Mutating a nanobody against a bacterial VOC family protein

The target was a bacterial VOC family protein, with this sequence: MGDAIGTVGAVVINVADYEAEKAFWGAFLGTGILREFPGICWFEPQHEGGVCVALQQSDAPGDTGGRVHLDTGVADIAEARARIEELGGSHVEDHEIMGFRWAIMADPEGNRFCIASGEG

The starting nanobody, numbered sequentially along its chain, was: EVQLVESGGGLVQPGGSLRLSCAASGSTISDYFNAWYRQAPGKGRELVAGIGRRGGTDYADSVKGRFTISRDNAKNTLYLQMNSLRPEDTAVYYCAFGFYKFFSGVEFAYWGQGTLVTVSS

The two are predicted to dock like this:
């Protein structure tokens, strides 16, 4: 199977205490911050081509599909959605703003993840 | 600290043109989603034009073909070229910078104080 539907870009961890979690994960990963905005950051990958760990502040980090989710890139959202649904996944919602498109999907057991195409 | 300062507003006749500028400091403009919003008297704030980190754009239907959003990364400045202006374009125009939050979409967290555009004969 060489034709992947998507590529994982980030493992996103939803956290209540953003500063404490940032300190913990920075120490654990041993990397600097690649990018940061209020209440959200990406750590540098640990190696070239690696996946980013990202943290996002949430008042209720467990309520919307769990505390951890995958953020993935796909070539085309409509095609990826069709292939995901064929595999037993489901669609939750679509979004588009300023050339950045993403969709929230769920795997067959309801674990939510993001697929994105275009500019972010 | 991110600061956004709009300029270029003023009084113009219908059919005229203006170019708004938004000078940013404390941030690199291309790291954000950038947008112009406007608020007419007695109305809510509405998106006029936006540009994503890699250059994709959105425009309100009412301004398509008349307004152009752009940015100059060397000057760290966002622009709105407004052509064929109409009285209904009269509003305070705001510059805003935002970022993507997973599952939530784009949040515009930084705002300028606004610049007034008045279109009247």
């Amino acid at each position: 199977m060489g034709d992947a539907i998507g590529t994982v870009g980030a493992v996103v961890i939803n956290v209540a205490d953003y500063e404490a979690e940032k300190a913990f994960w920075g120490a654990f990963l041993g990397t600097g911050i690649l990018r940061e905005f209020p209440g959200i950051c990406w750590f540098e990958p640990q190696h070239e081509g690696g996946v980013c760990v990202a943290l996002q502040q949430s008042d209720a980090p467990g309520d919307t599909g769990g505390r951890v989710h995958l953020d993935t890139g796909v070539a085309d959202i409509a095609e990826a959605r069709a292939r995901i649904e064929e595999l037993g996944g489901s669609h939750v919602e679509d979004h588009e703003i300023m050339g950045f498109r993403w969709a929230i999907m769920a795997d067959p057991e309801g674990n939510r993840f993001c697929i994105a195409s275009g500019e972010g | 600290e991110v600061q956004l300062v709009e300029s270029g507003g003023g009084l113009v006749q219908p059919g005229g043109s203006l170019r708004l500028s938004c000078a940013a400091s404390g941030s690199t403009i291309s790291d954000y989603f950038n947008a112009w919003y406007r608020q007419a008297p007695g109305k809510g704030r509405e998106l006029v034009a936006g540009i994503g980190r890699r250059g994709g754009t959105d425009y309100a239907d009412s301004v398509k073909g008349r307004f152009t959003i752009s940015r100059d990364n060397a000057k760290n400045t966002l622009y709105l070229q407004m052509n064929s202006l109409r009285p209904e374009d009269t509003a305070v125009y705001y510059c805003a910078f935002g970022f993507y939050k997973f599952f939530s979409g784009v949040e515009f967290a930084y705002w300028g104080q606004g610049t007034l555009v008045t279109v009247s004969s």

All structures and effects described here were computed, and none was confirmed by experiment.

In the first round, R54H/F102H was predicted to bind more weakly than the starting design. In CDR2, H54 touched target E119 just as the arginine had. In CDR3, H102 kept a backbone hydrogen bond to target Q56 and reached H69, but left I40, W42 and A54. A smaller, more polar ring probably suited that hydrophobic patch less well, although the two mutations were not separated.

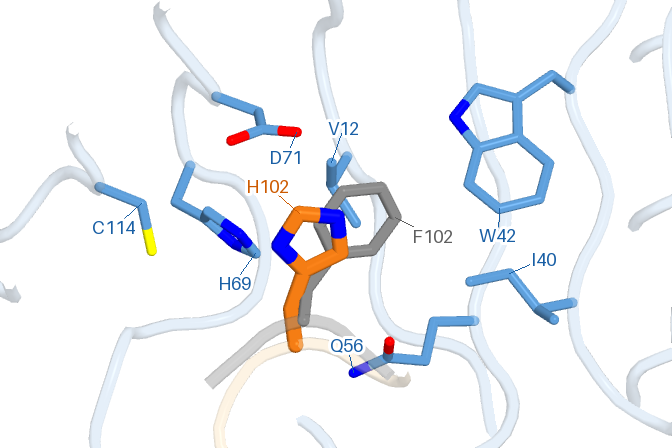
F102H near target I40, W42, Q56 and H69, with the old side chain gray, the new one orange and target residues blue. Here and below, any dashes link polar atoms that lie close in one sampled model; the discussion ignores those that don't recur across predictions.

F33L, in CDR1, reduced predicted binding. The phenylalanine had lain against target M98, F100 and G120, whereas leucine reached only M98, and framework residue L47 lost its own contact with M98. Hydrophobicity alone seemed insufficient without the reach of the ring.

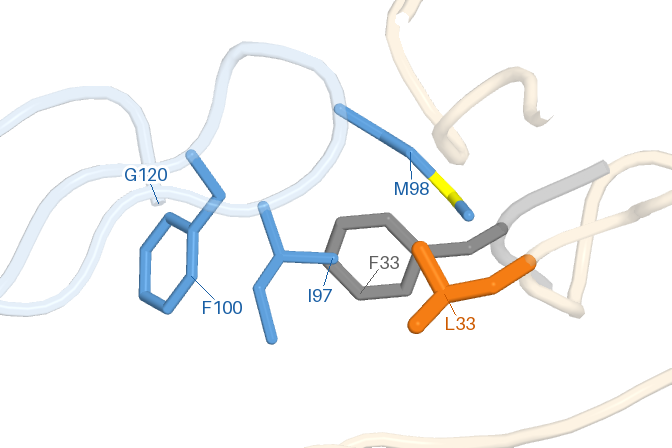
F33L beside target M98, F100 and G120.

G50Y/G105I was predicted to be strongly deleterious. The two glycines, in CDR2 and CDR3, had only grazed target M98 and W102, respectively. The variant could not be placed reliably on the target, so crowding by either bulky side chain was no more than a guess.

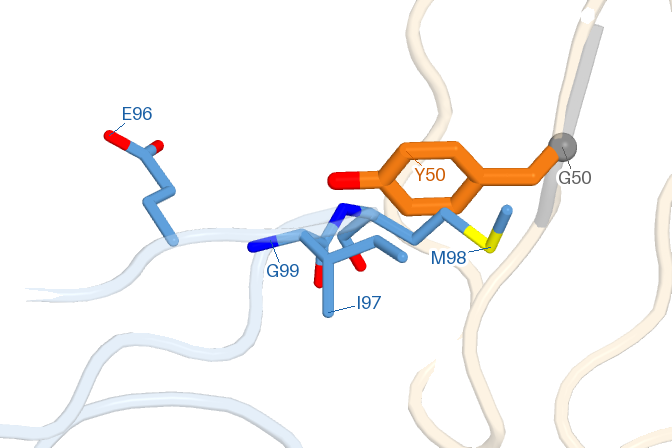
G50Y, laid onto the earlier design's pose, near target I97, M98 and G99.

With F102Y/F103K, predicted binding fell sharply. Binder F102 had rested on the patch around target I40 and W42, and binder F103 on H69, I104, R112, F113 and C114. No trustworthy complex emerged, though a lysine would plausibly be unwelcome on a largely hydrophobic surface beside an arginine.

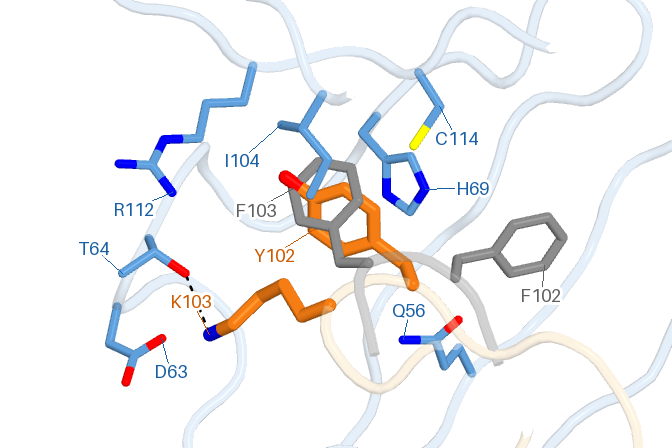
F102Y/F103K near target Q56, H69, I104, R112 and C114.

Next, G50L was predicted to bind more tightly, and it became the best design so far. Where glycine had offered almost nothing, leucine nestled against target I97, M98 and F100, apparently filling a hydrophobic gap. Its neighbors adjusted: L47 reached target I97, D58 hydrogen-bonded to the backbone of target G99, and F33 traded target M98 and G120 for W102. The earlier tyrosine may have been too large here, or its partner mutation may have been responsible.

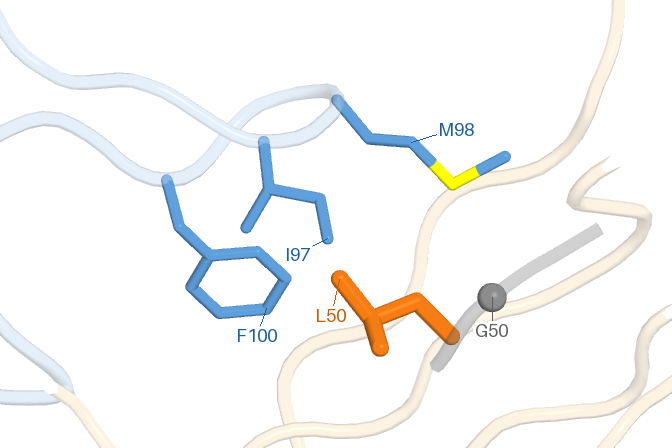
G50L beside target I97, M98 and F100.

G56R/F103G improved predicted binding again, and both mutations were carried forward. In CDR2, G56 had made only a backbone hydrogen bond to target E119. Arginine lay along target G99, F100 and E119 and hydrogen-bonded to the G99 backbone, placing a positive side chain near an acidic one. Glycine at 103 gave up the ring's contacts, but in the new model binder F102 occupied much of the vacated site, against target H69, I104, R112, F113 and C114. Binder Y32 also gained a hydrogen bond to the backbone of target E36. The benefit could have come from the arginine, the rearranged CDR3 or both.

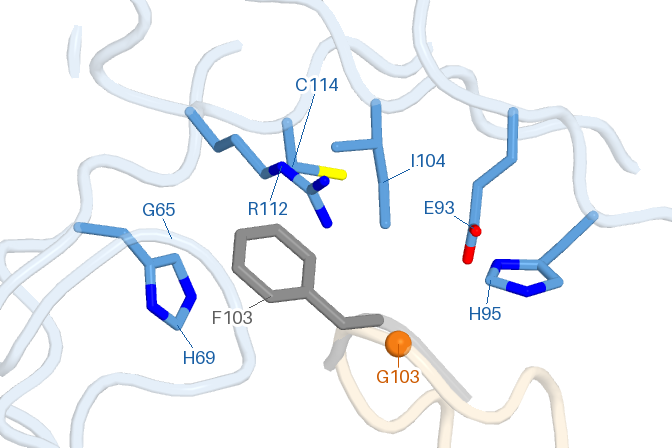
F103G near target H69, I104, R112 and C114.

F102Y/A109G was predicted to bind more weakly than the best design so far. Tyrosine kept the backbone hydrogen bond to target Q56 but lost R112 and F113, suggesting that its hydroxyl fitted poorly. At CDR3 position 109, removing the methyl group cost the contact with target P38 and most of that with F37. Either loss could have mattered.

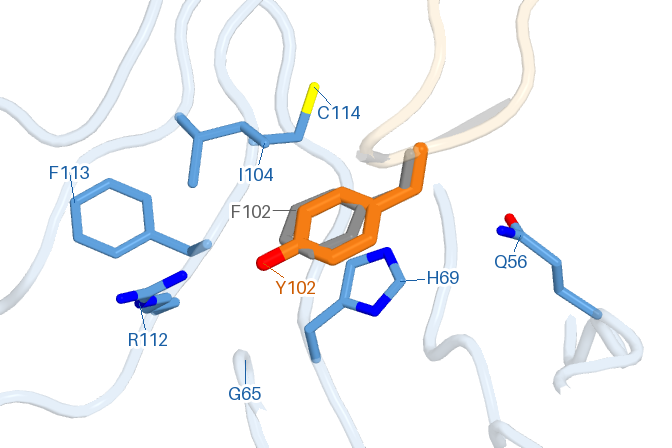
F102Y among target Q56, H69, I104, R112, F113 and C114.

The CDR3 pair G105L/V106L greatly reduced predicted binding. L105 merely brushed the target, as glycine had, while L106 kept target I97 but lost the valine's contact with W102. Binder Y32 and Y100 also lost their hydrogen bonds to target E36 and H95, and F33 left W102. The extra bulk seemed to unsettle the loop without filling any useful space.

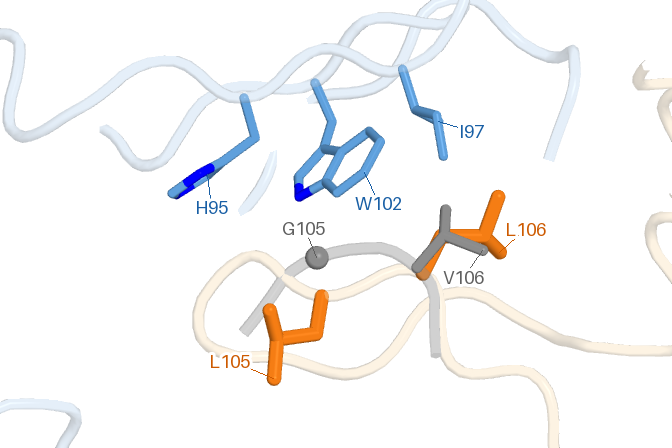
G105L/V106L near target H95, I97 and W102.

G98Q/F99L, also in CDR3, was predicted to bind far more weakly. Binder G98 had skimmed target F37, and binder F99 had covered F37, I40 and W42. The variant's position was too uncertain for contacts to explain the result. Replacing a glycine at the base of the loop may have changed its shape.

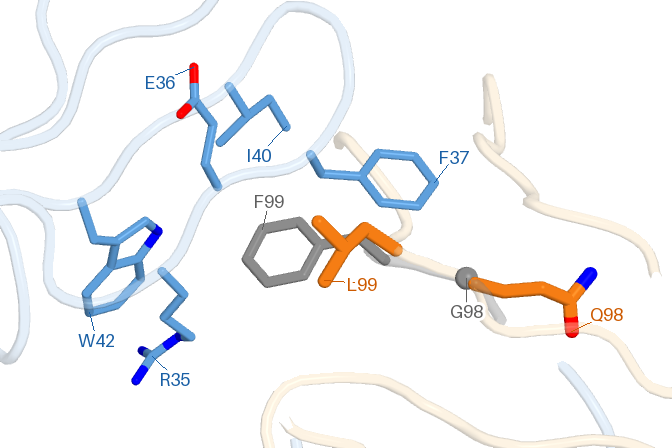
G98Q/F99L, laid onto the earlier design's pose, near target F37, I40 and W42.

R53K/G103D was predicted to be deleterious. Lysine in CDR2 added a contact with target G120 but left a positive charge near target R35, as before. Aspartate at 103 introduced a negative charge near target E93, where glycine had been neutral. That new repulsion was the likelier cause, though it was not tested alone.

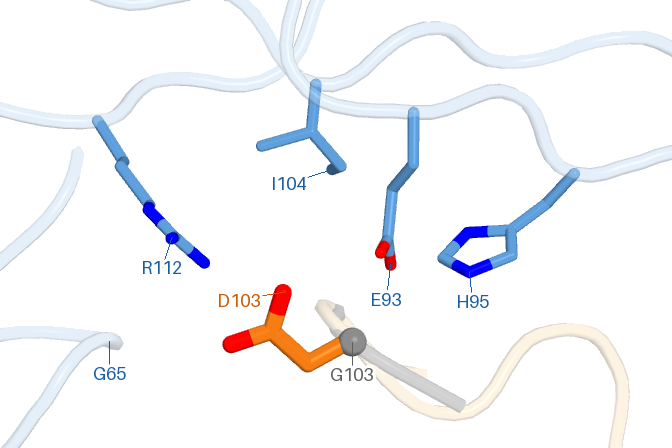
G103D near target E93, H95 and I104.

Y100I/G103Y lowered predicted binding steeply. In CDR3, Y100 had hydrogen-bonded to target H95 and pressed against H95, W102 and C114, whereas isoleucine retained only W102. Y103 reached target G65, I104 and R112, but binder Y32 lost its hydrogen bond, and F33 and K101 lost contacts. Restoring a ring at 103 did not make up for these losses and may have contributed to them.

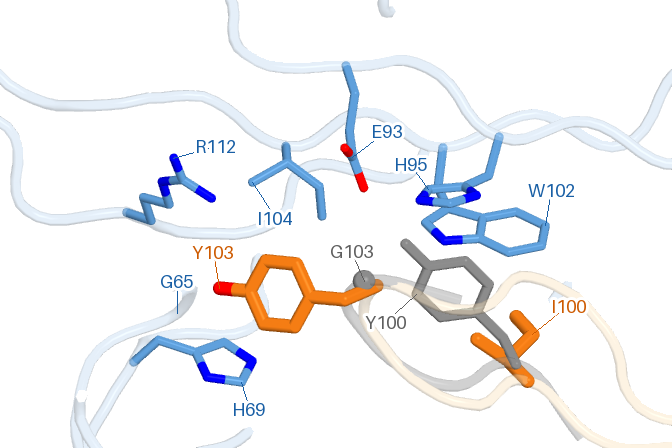
Y100I/G103Y near target G65, H95, W102, I104 and R112.

Predicted binding was essentially unchanged by Y32A/Y59K, which was not kept. Alanine in CDR1 still touched target F37 but could not hydrogen-bond to the E36 backbone. Position 59, in CDR2, had only marginal contact with target M98 before and after. Unless the two effects cancelled, the Y32 hydrogen bond counted for little.

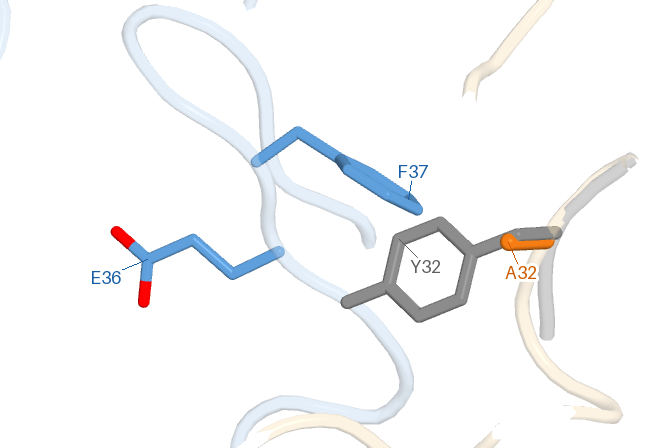
Y32A beside target E36 and F37.

F99D/F102D was predicted to bind more weakly. D99 formed a salt bridge with target R35 and stayed against F37 and W42. D102 hydrogen-bonded to target H69, but abandoned I104, R112, F113 and C114 and sat near the like-charged D71. Binder Y100 also lost its hydrogen bond to target H95. The new polar bonds apparently could not repay the lost packing and added repulsion.

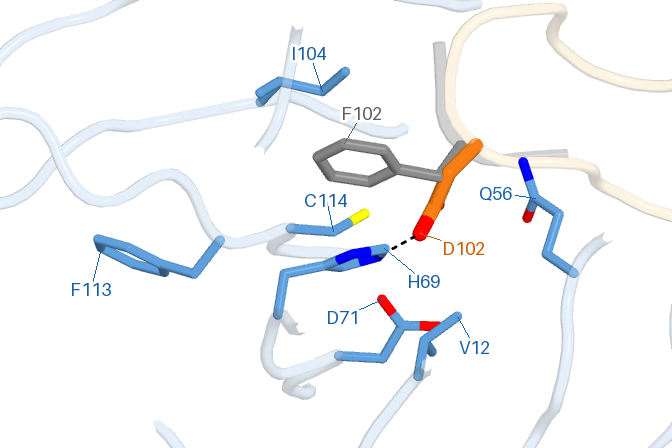
F102D among target Q56, H69, D71, I104, F113 and C114.

F99S/S104K was predicted to be beneficial and became the best design so far. Serine at 99 kept target F37 but gave up I40 and W42, while lysine at 104, also in CDR3, only grazed target H95, like the serine it replaced. Binder R54 regained a contact with target E119. These contacts did not readily explain the gain, but a ring at 99 was evidently dispensable in this setting.

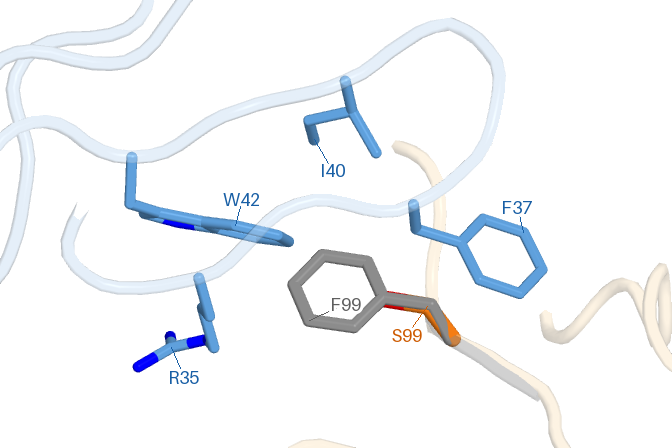
F99S near target F37, I40 and W42.

Y100E reduced predicted binding. Glutamate kept target W102 but lost C114, along with the tyrosine's packing and hydrogen bond at H95. Although the backbone of binder G105 picked up a bond to H95, CDR2 residues R54, G55 and R56 lost interactions with target E119. This single mutation suggested that the tyrosine helped seat the binder well beyond its own site.

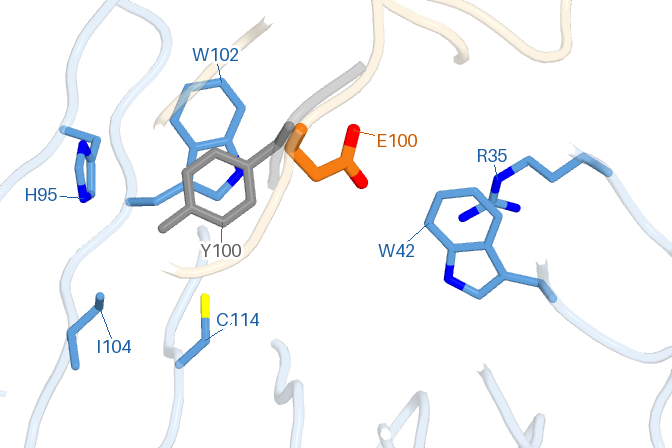
Y100E near target H95, W102 and C114.

The best design overall carried G50L/G56R/F99S/F103G/S104K and was predicted to bind far more tightly than the start, with a confidently modelled interface.

Its sequence was: EVQLVESGGGLVQPGGSLRLSCAASGSTISDYFNAWYRQAPGKGRELVALIGRRGRTDYADSVKGRFTISRDNAKNTLYLQMNSLRPEDTAVYYCAFGSYKFGKGVEFAYWGQGTLVTVSS

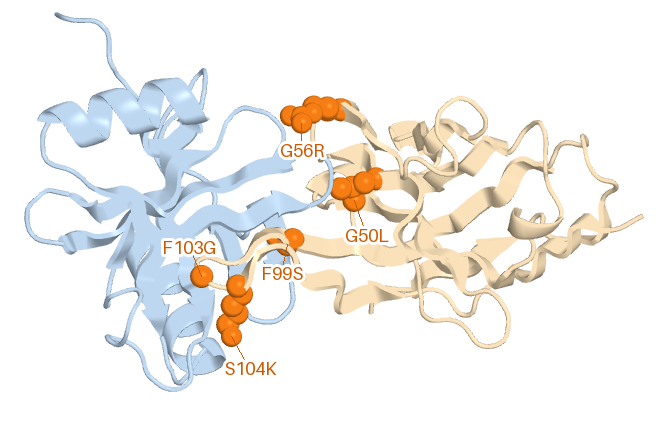
The final complex, with the target pale blue, the binder pale orange and side chains that differ from the start shown as orange spheres.

The predictions favored hydrophobic coverage of target I97, M98, F100 and W102, supplied by leucine at binder position 50 and phenylalanine at 33, with support from L47 and V106. In CDR3 they favored tyrosine at 100, pairing a ring with a hydrogen bond to target H95, and phenylalanine at 102, against target H69, I104, R112, F113 and C114. Arginine at 56, beside target G99 and E119, glycine at 103, serine at 99 and lysine at 104 all belonged to favored pairs, so their individual shares remained unknown.

The predictions disfavored a smaller aliphatic residue at binder position 33 and glutamate at 100. With the caution that paired mutations require, they also argued against polar replacements at 102, acidic side chains near target D71 or E93, and extra bulk at binder positions 98, 105 and 106.